A single glutamate gives this site its character. It sits in a loop between a short helix and a strand, an exposed negative charge beside a glycine, and much of this talk takes place around it. The protein that carries it was methionine--tRNA ligase from bacteria, or possibly one domain of it, and the binder was a nanobody.

Target sequence: MNVEFEDLQKLEIRAGTIVLCENVKDSDKLLRLKVDFGGGETRTVFTGMAKWYKPKDLEGMQTIFLINIKPRKMMGEESRGMILAFDTPNDGKPVFLIPKDNAENGWRLI

Starting nanobody sequence: QVQLQESGGGLVQAGGSLRLSCAASGSDLSKYVITWYRQAPGKQREWVATMGPNGRTNYASSVEGRFTLSRDNAKNTVYLQMNSLKPEDTAVYYCNLYDRDGEYWGQGTQVTVSS

Modelled complex:
Amino acid sequence: MNVEFEDLQKLEIRAGTIVLCENVKDSDKLLRLKVDFGGGETRTVFTGMAKWYKPKDLEGMQTIFLINIKPRKMMGEESRGMILAFDTPNDGKPVFLIPKDNAENGWRLI
Amino acid sequence: QVQLQESGGGLVQAGGSLRLSCAASGSDLSKYVITWYRQAPGKQREWVATMGPNGRTNYASSVEGRFTLSRDNAKNTVYLQMNSLKPEDTAVYYCNLYDRDGEYWGQGTQVTVSS
Repeated sequence: MNVEFEDLQKLEIRAGTIVLCENVKDSDKLLRLKVDFGGGETRTVFTGMAKWYKPKDLEGMQTIFLINIKPRKMMGEESRGMILAFDTPNDGKPVFLIPKDNAENGWRLI
Repeated sequence: QVQLQESGGGLVQAGGSLRLSCAASGSDLSKYVITWYRQAPGKQREWVATMGPNGRTNYASSVEGRFTLSRDNAKNTVYLQMNSLKPEDTAVYYCNLYDRDGEYWGQGTQVTVSS
């Protein structure tokens, strides 16, 4: 099924750096991220990556996030974005994307 | 609790160099993501560079190739070496880390680059 260019433009996908990653108490699935999009203000983003990744695997990584997804309440705290990664066959380890060349936190994916 | 202190700022001519330090007490810096930000008068604070606990570094495109992060674990200090300074680098520079209980900032150190 084809989409219009306007459909892509509805998504606000931006570069962000993970400045804190931690396991979530009482969850074996969730990681809590604090993500900087350029100004030192962070967003809390939860991701179900704990099966495959430890906090130190993600801390300091610059990657891409969908930031205009509808917020969800997770473990009593609001999740305000979604980390993006390649899905892999057979429920395998997701693979993150990093910029090939230097990017600014907050730059938008086109 | 963690306390961060920046030092090494000052006045320098364009093309010159400075080395900023972010020294910590109350916690081991090597376990955190350490970030440098800067803020010029009347402008929003902007990201400069980040060092992860595994040593991975990322730099803003405006400073890449000119600024270098390093860490001395024995001194519990992160350094920002700033070379080929430009008037546009004039700002107060802050180091920062986050932990489970909150965010921690130093007081800032002024860098002024004269043309």

Both chains are numbered sequentially as shown. Everything here, structures and outcomes alike, was computed and not measured: these are predictions of binding, read from a model's own scoring of the interface.

The glutamate is the target's E59. In the starting model, the binder's V33 in CDR1 and P53 in CDR2 both rested against it. Next door, N58 hydrogen-bonded to the backbone of the target's G60, and R56 lay on M61. At the other side of the site, R100 in CDR3 formed a salt bridge with the target's E22. Framework residues W47, S61, S62 and E64 lined the edge near the target's N102, E104 and N105. Each mutant below was built on the incumbent, the best design so far.

The first mutant carried P53T and T57I, both in CDR2. It was predicted to bind about as strongly as the incumbent, which stayed in place. P53 had only rested on the target's E59; T53 kept that contact and added a hydrogen bond to it. Position 57 had no steady contact before or after. Threonine's polar side chain plausibly suited a charged neighbor, but no clear gain was predicted.

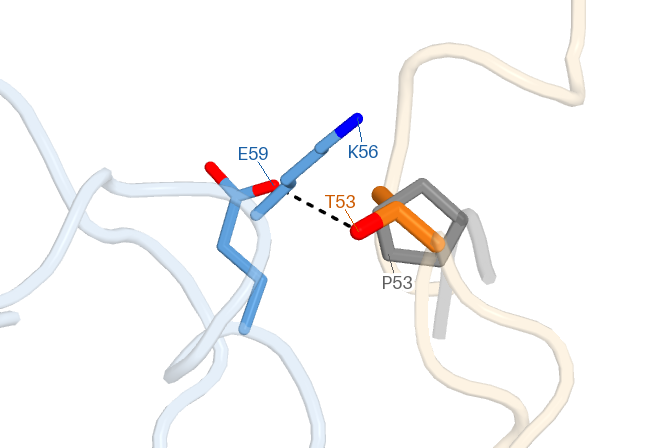
Close-up of P53T beside the target's K56 and E59, with the old side chain gray, the new one orange and the target's residues blue. Dashes in these pictures mark polar contacts in a single prediction; the description keeps to bonds found in a majority of the models.

Next came P53I with N54K, neighbors in CDR2. Set against the incumbent, this mutant's predicted binding was far inferior, and the incumbent stayed. P53 had rested on the target's E59, while N54 made only slight contact with K56. The model gave no trustworthy placement for the mutant, so its new contacts can't be described. One inference is that K54 brought a positive charge towards the target's own positive K56, though the pair can't be separated.

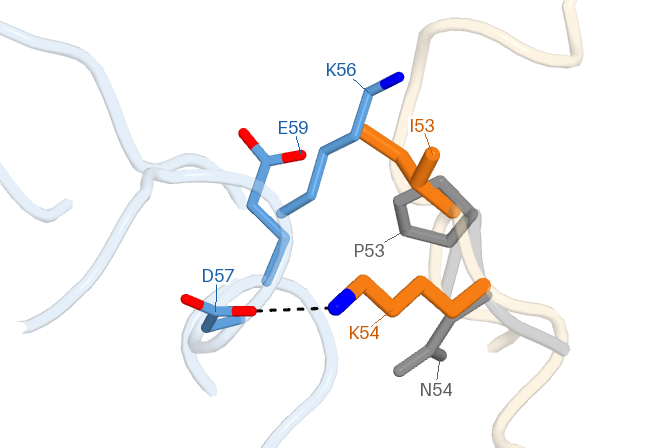
Close-up of P53I and N54K, with the target's K56, D57 and E59.

The binder was then altered by R56W in CDR2 and R100K in CDR3. Its predicted grip on the target was greatly loosened, and the mutant was dropped. R56 had lain against the target's M61, and R100 had held E22 by a salt bridge. No reliable pose emerged. Lysine keeps arginine's positive charge, so the swap of a flexible charged chain for a bulky aromatic one at 56 may have mattered more, but that is only an inference.

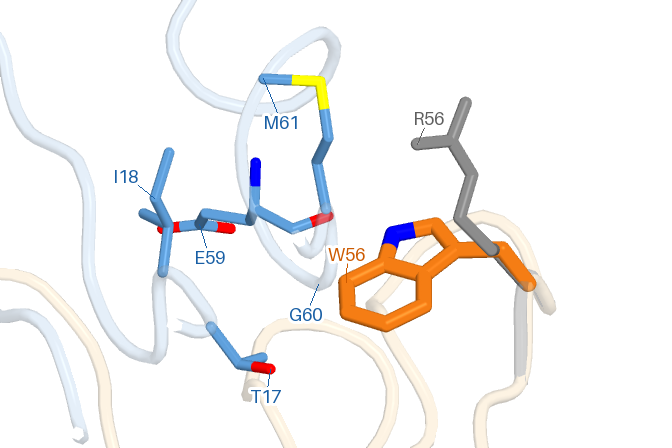
R56W laid onto the earlier design's pose, near the target's T17, I18, E59, G60 and M61.

D28I in CDR1 and R56I in CDR2 made the next mutant. Its predicted binding was stronger than the incumbent's, and it became the new one. Position 28 touched nothing steadily in either model. At 56, arginine's contact with the target's M61 gave way to isoleucine's contact with G60. Nearby, P53 now also reached K56, and N54 hydrogen-bonded to K56's backbone. Losing a long, charged side chain may have let this loop settle closer, although D28I came along too and the credit stays shared.

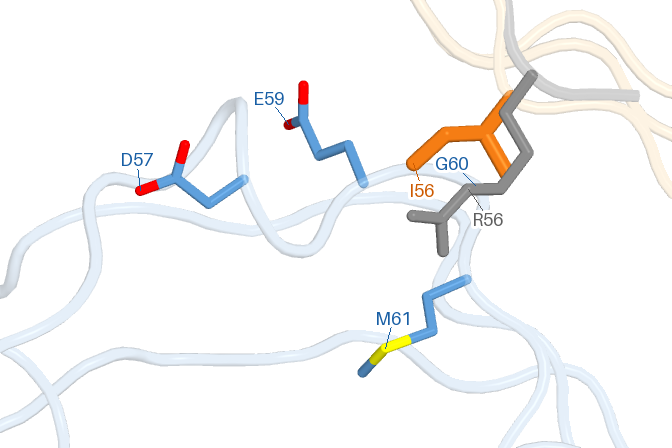
Close-up of R56I with the target's D57, E59, G60 and M61.

On that background, P53H was paired with R100K. Set against the incumbent, the mutant was predicted to be far inferior, and it went no further. P53 had been touching the target's K56 and E59, and R100 still held its salt bridge with E22. With no dependable pose for the mutant, the contacts don't explain the size of the fall, nor which mutation caused it.

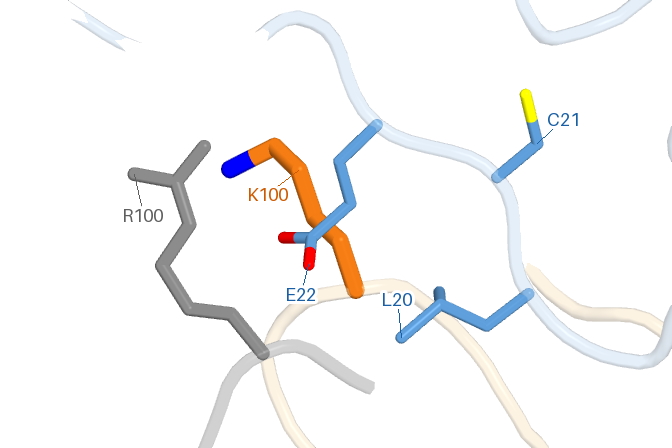
R100K laid onto the earlier design's pose, with the target's L20, C21 and E22.

The binder was next altered by Y59W, at the end of CDR2, and R100N in CDR3. Its predicted grip was loosened, plainly but not drastically, and the incumbent remained. Residue 59 only grazed the target's N102 and A103, as tyrosine or as tryptophan. At 100, the salt bridge with E22 became a hydrogen bond. V33 also lost G60, and Y98 lost its hydrogen bond to G40's backbone. A neutral asparagine probably attracts E22 less than a positive arginine does, but Y59W may have contributed.

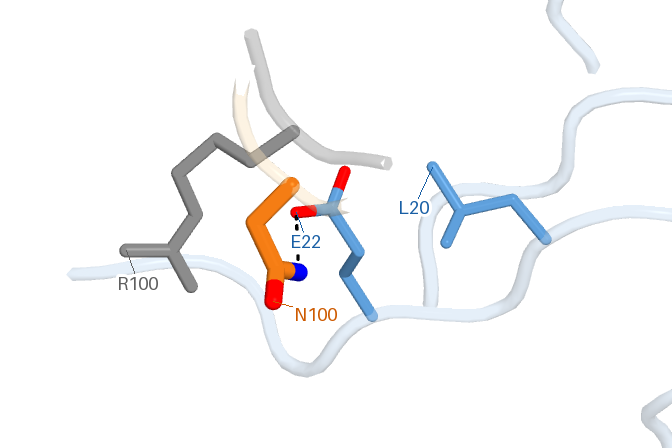
Close-up of R100N with the target's L20 and E22.

G52R and N58T, both in CDR2, formed the next mutant. It was predicted to bind far less strongly, and was set aside. G52 had brushed the target's E59 and G60, while N58 had hydrogen-bonded to G60's backbone. No pose could be trusted afterwards. Glycine has no side chain, so a long arginine may simply have lacked room there. The change at 58 could equally have been responsible.

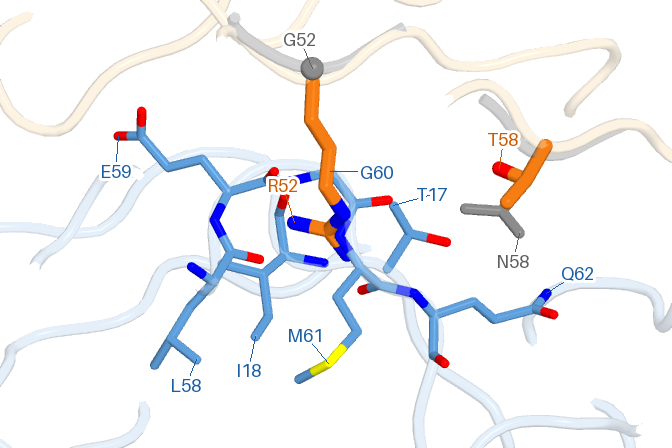
G52R and N58T laid onto the earlier design's pose, with the target's T17, I18, L58, E59, G60, M61 and Q62.

I56R, which restored the starting residue, came with R100D. Set against the incumbent, this mutant was predicted to be far inferior, and the incumbent held. I56 had rested on the target's G60; R100 had been salt-bridged to E22. The model was unsure of the new arrangement. D100 would place a negative charge opposite the target's negative E22, and repulsion is a reasonable inference, though I56R can't be cleared.

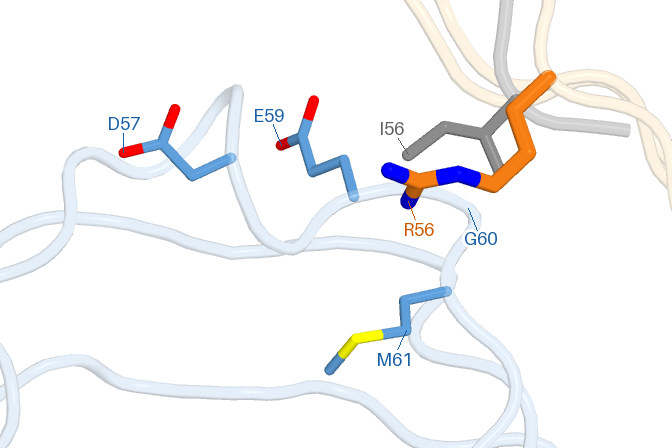
Close-up of I56R with the target's D57, E59, G60 and M61.

The binder was then altered in three places: P53T and N54S in CDR2, and R100K in CDR3. Its predicted grip was tightened, and this mutant became the incumbent. T53 made hydrogen bonds to the target's E59 through both its backbone and its side chain. S54 kept N54's contacts with K56, including the hydrogen bond to its backbone. K100 gave up the salt bridge and only grazed L20 and E22. V33 moved from G60 to L20, and Y37 lost contacts with D36 and G39. The polar fit of T53 against E59 may have helped, but no one mutation can claim the gain.

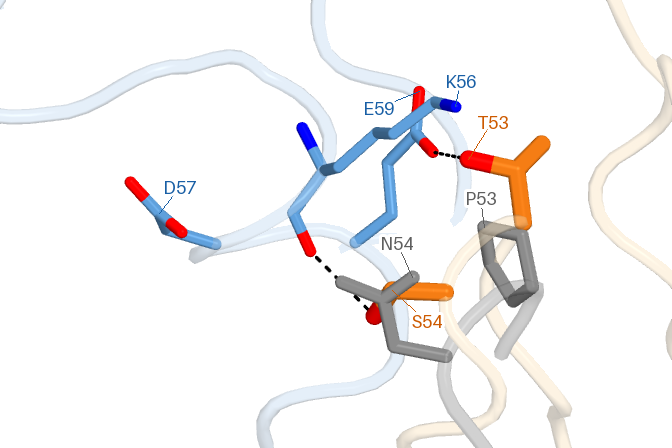
Close-up of P53T and N54S with the target's K56, D57 and E59.

S54G in CDR2 and Y98K in CDR3 were tried together. The mutant was expected to bind about as strongly as the incumbent, which was kept. G54 lost the hydrogen bond to the backbone of the target's K56 and merely grazed that residue. K98 stayed on V19 and L20 but left K34, perhaps because both are positively charged. Meanwhile, Y37 gained G40 and K100 rested on E22, which may have offset the losses.

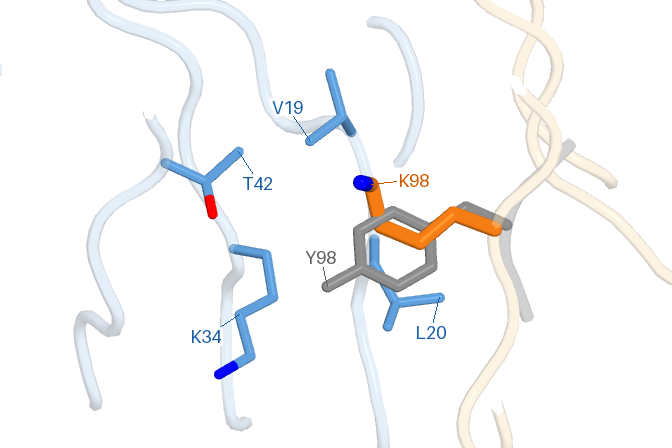
Close-up of Y98K with the target's V19, L20, K34 and T42.

T57H in CDR2 and Y98N in CDR3 followed. Set against the incumbent, the mutant was predicted to be practically indistinguishable, so nothing was carried forward. Position 57 grazed the target's G60 before and after. N98 kept L20, lost V19, and traded tyrosine's contact with K34 for a hydrogen bond. The binder's E103 also picked up a salt bridge with K34. A smaller polar side chain seems able to replace the aromatic one here, with help from its surroundings.

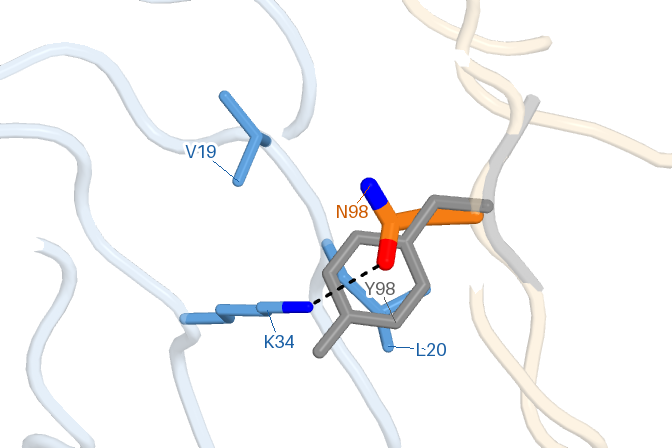
Close-up of Y98N with the target's V19, L20 and K34.

The binder was altered by G52Q, T53P and I56R, all in CDR2. Its predicted grip was greatly loosened, and the mutant was discarded. G52 had only brushed the target's E59 and G60, T53 had hydrogen-bonded to E59 in two ways, and I56 had rested on D57 and G60. No firm pose replaced them. Proline's side chain can't make T53's polar contact, which may be part of the story, but three mutations arrived at once.

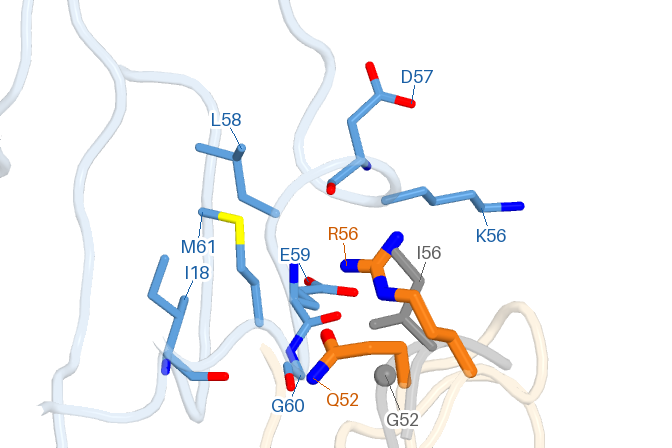
G52Q and I56R laid onto the earlier design's pose, with the target's I18, K56, D57, L58, E59, G60 and M61.

T53R was then joined by I56S, again in CDR2. This mutant's predicted binding was stronger, and it took over as the incumbent. R53 formed a salt bridge with the target's E59, kept the backbone hydrogen bond to it, and reached the backbone of C21 with its side chain. S56 barely met E59, where I56 had rested on D57 and G60. N58 gained a hydrogen bond to N102, while S54 lost its hydrogen bond to K56's backbone. Opposite charges at 53 and E59 offer a sensible reason, with I56S as an unseparated partner.

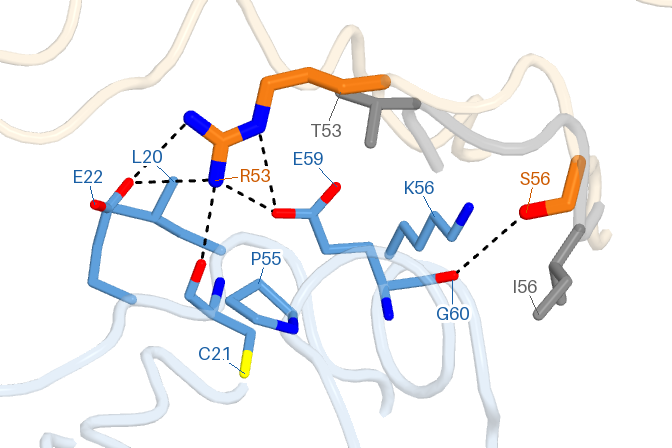
Close-up of T53R and I56S with the target's L20, C21, E22, P55, K56, E59 and G60.

V33I in CDR1, R53Y and Y59N were introduced together. Set against the incumbent, the mutant's predicted binding was far inferior, and it was dropped. V33 had rested on the target's V19, L20 and E59; R53 had its salt bridge with E59; and Y59 had a backbone hydrogen bond to N102. The new pose was not credible. Tyrosine can't supply arginine's positive charge, a likely loss beside E59, but the other two mutations leave the cause open.

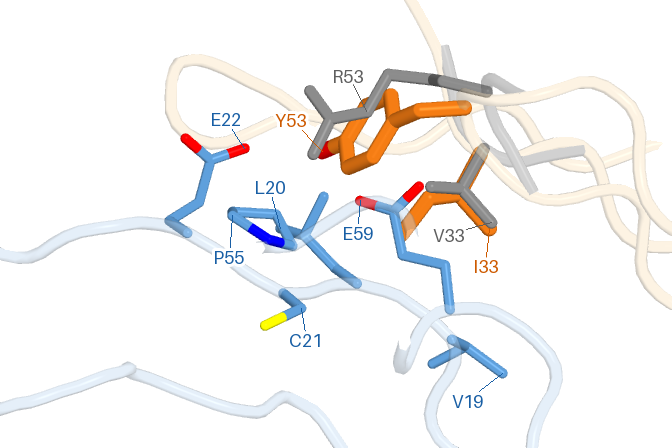
V33I and R53Y laid onto the earlier design's pose, with the target's V19, L20, C21, E22, P55 and E59.

The binder was altered by V33M in CDR1 and G52R in CDR2. Its predicted grip was greatly loosened, and the incumbent stayed. V33 had been in contact with the target's V19, L20 and E59, and G52 had just brushed E59. The model found no convincing arrangement. Both replacements are larger than the originals, so crowding is the natural inference, without saying which residue caused it.

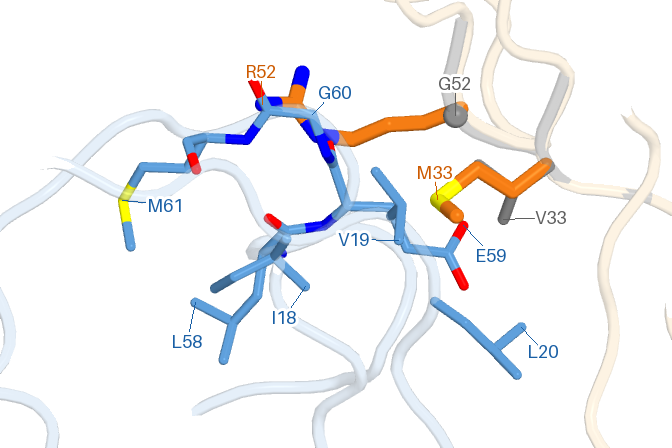
V33M and G52R laid onto the earlier design's pose, with the target's I18, V19, L20, L58, E59, G60 and M61.

T50V and Y59E, both in CDR2, made the next mutant. It was predicted to bind about as strongly as the incumbent, which was retained. V50 kept T50's contact with the target's G60. The binder's new E59, not to be confused with the target's, kept the backbone hydrogen bond to N102. Q44 added a hydrogen bond to G39's backbone. Valine and threonine are similar in size, which fits the unchanged contact at 50.

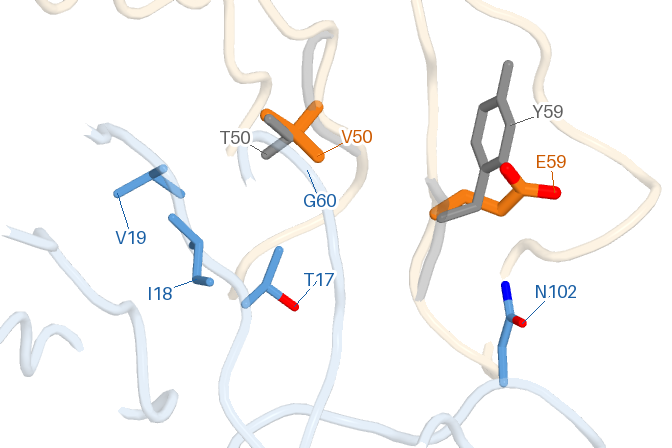
Close-up of T50V and Y59E with the target's T17, I18, V19, G60 and N102.

That ended the run, so the mutant carrying T53R and I56S was the overall best. Relative to the start, it had D28I, P53R, N54S, R56S and R100K, and its predicted binding was far better.

Final nanobody sequence: QVQLQESGGGLVQAGGSLRLSCAASGSILSKYVITWYRQAPGKQREWVATMGRSGSTNYASSVEGRFTLSRDNAKNTVYLQMNSLKPEDTAVYYCNLYDKDGEYWGQGTQVTVSS

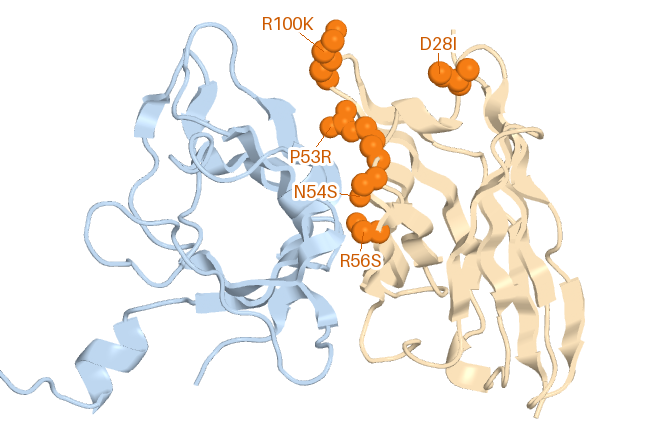
The whole final complex, with the target pale blue, the binder pale orange, and the side chains that differ from the start shown as orange spheres.

So what does this target want from a binder? The predictions favor a polar or positive side chain at 53, facing the target's E59: threonine served, and arginine appeared in the best design. Isoleucine, histidine and tyrosine there all came with steep falls, though always in company. At 54, small residues were accepted; lysine, near the target's K56, is a doubtful choice. At 56, isoleucine and serine appeared in improved designs, while tryptophan, or a return to arginine, accompanied large losses.

Keep glycine at 52 and valine at 33. Every larger replacement coincided with a large loss, even if none was tested alone. Keep N58 too, for its hydrogen bonds to G60's backbone and N102; its one replacement fared badly alongside G52R. Position 50 took either threonine or valine against G60. At 59 the useful contact came from the backbone, and glutamate was tolerated, but tryptophan and asparagine appeared in weaker-scoring mutants.

In CDR3, position 98 was forgiving: tyrosine, lysine and asparagine all kept touch with L20. Near E22, position 100 is best left positive. Lysine worked in the best design, so the original salt bridge wasn't essential, whereas asparagine and aspartate came with losses. Finally, W47, S61, S62 and E64 held the edge around N102 to N105 and were never varied, so keeping them is prudence, not a tested lesson.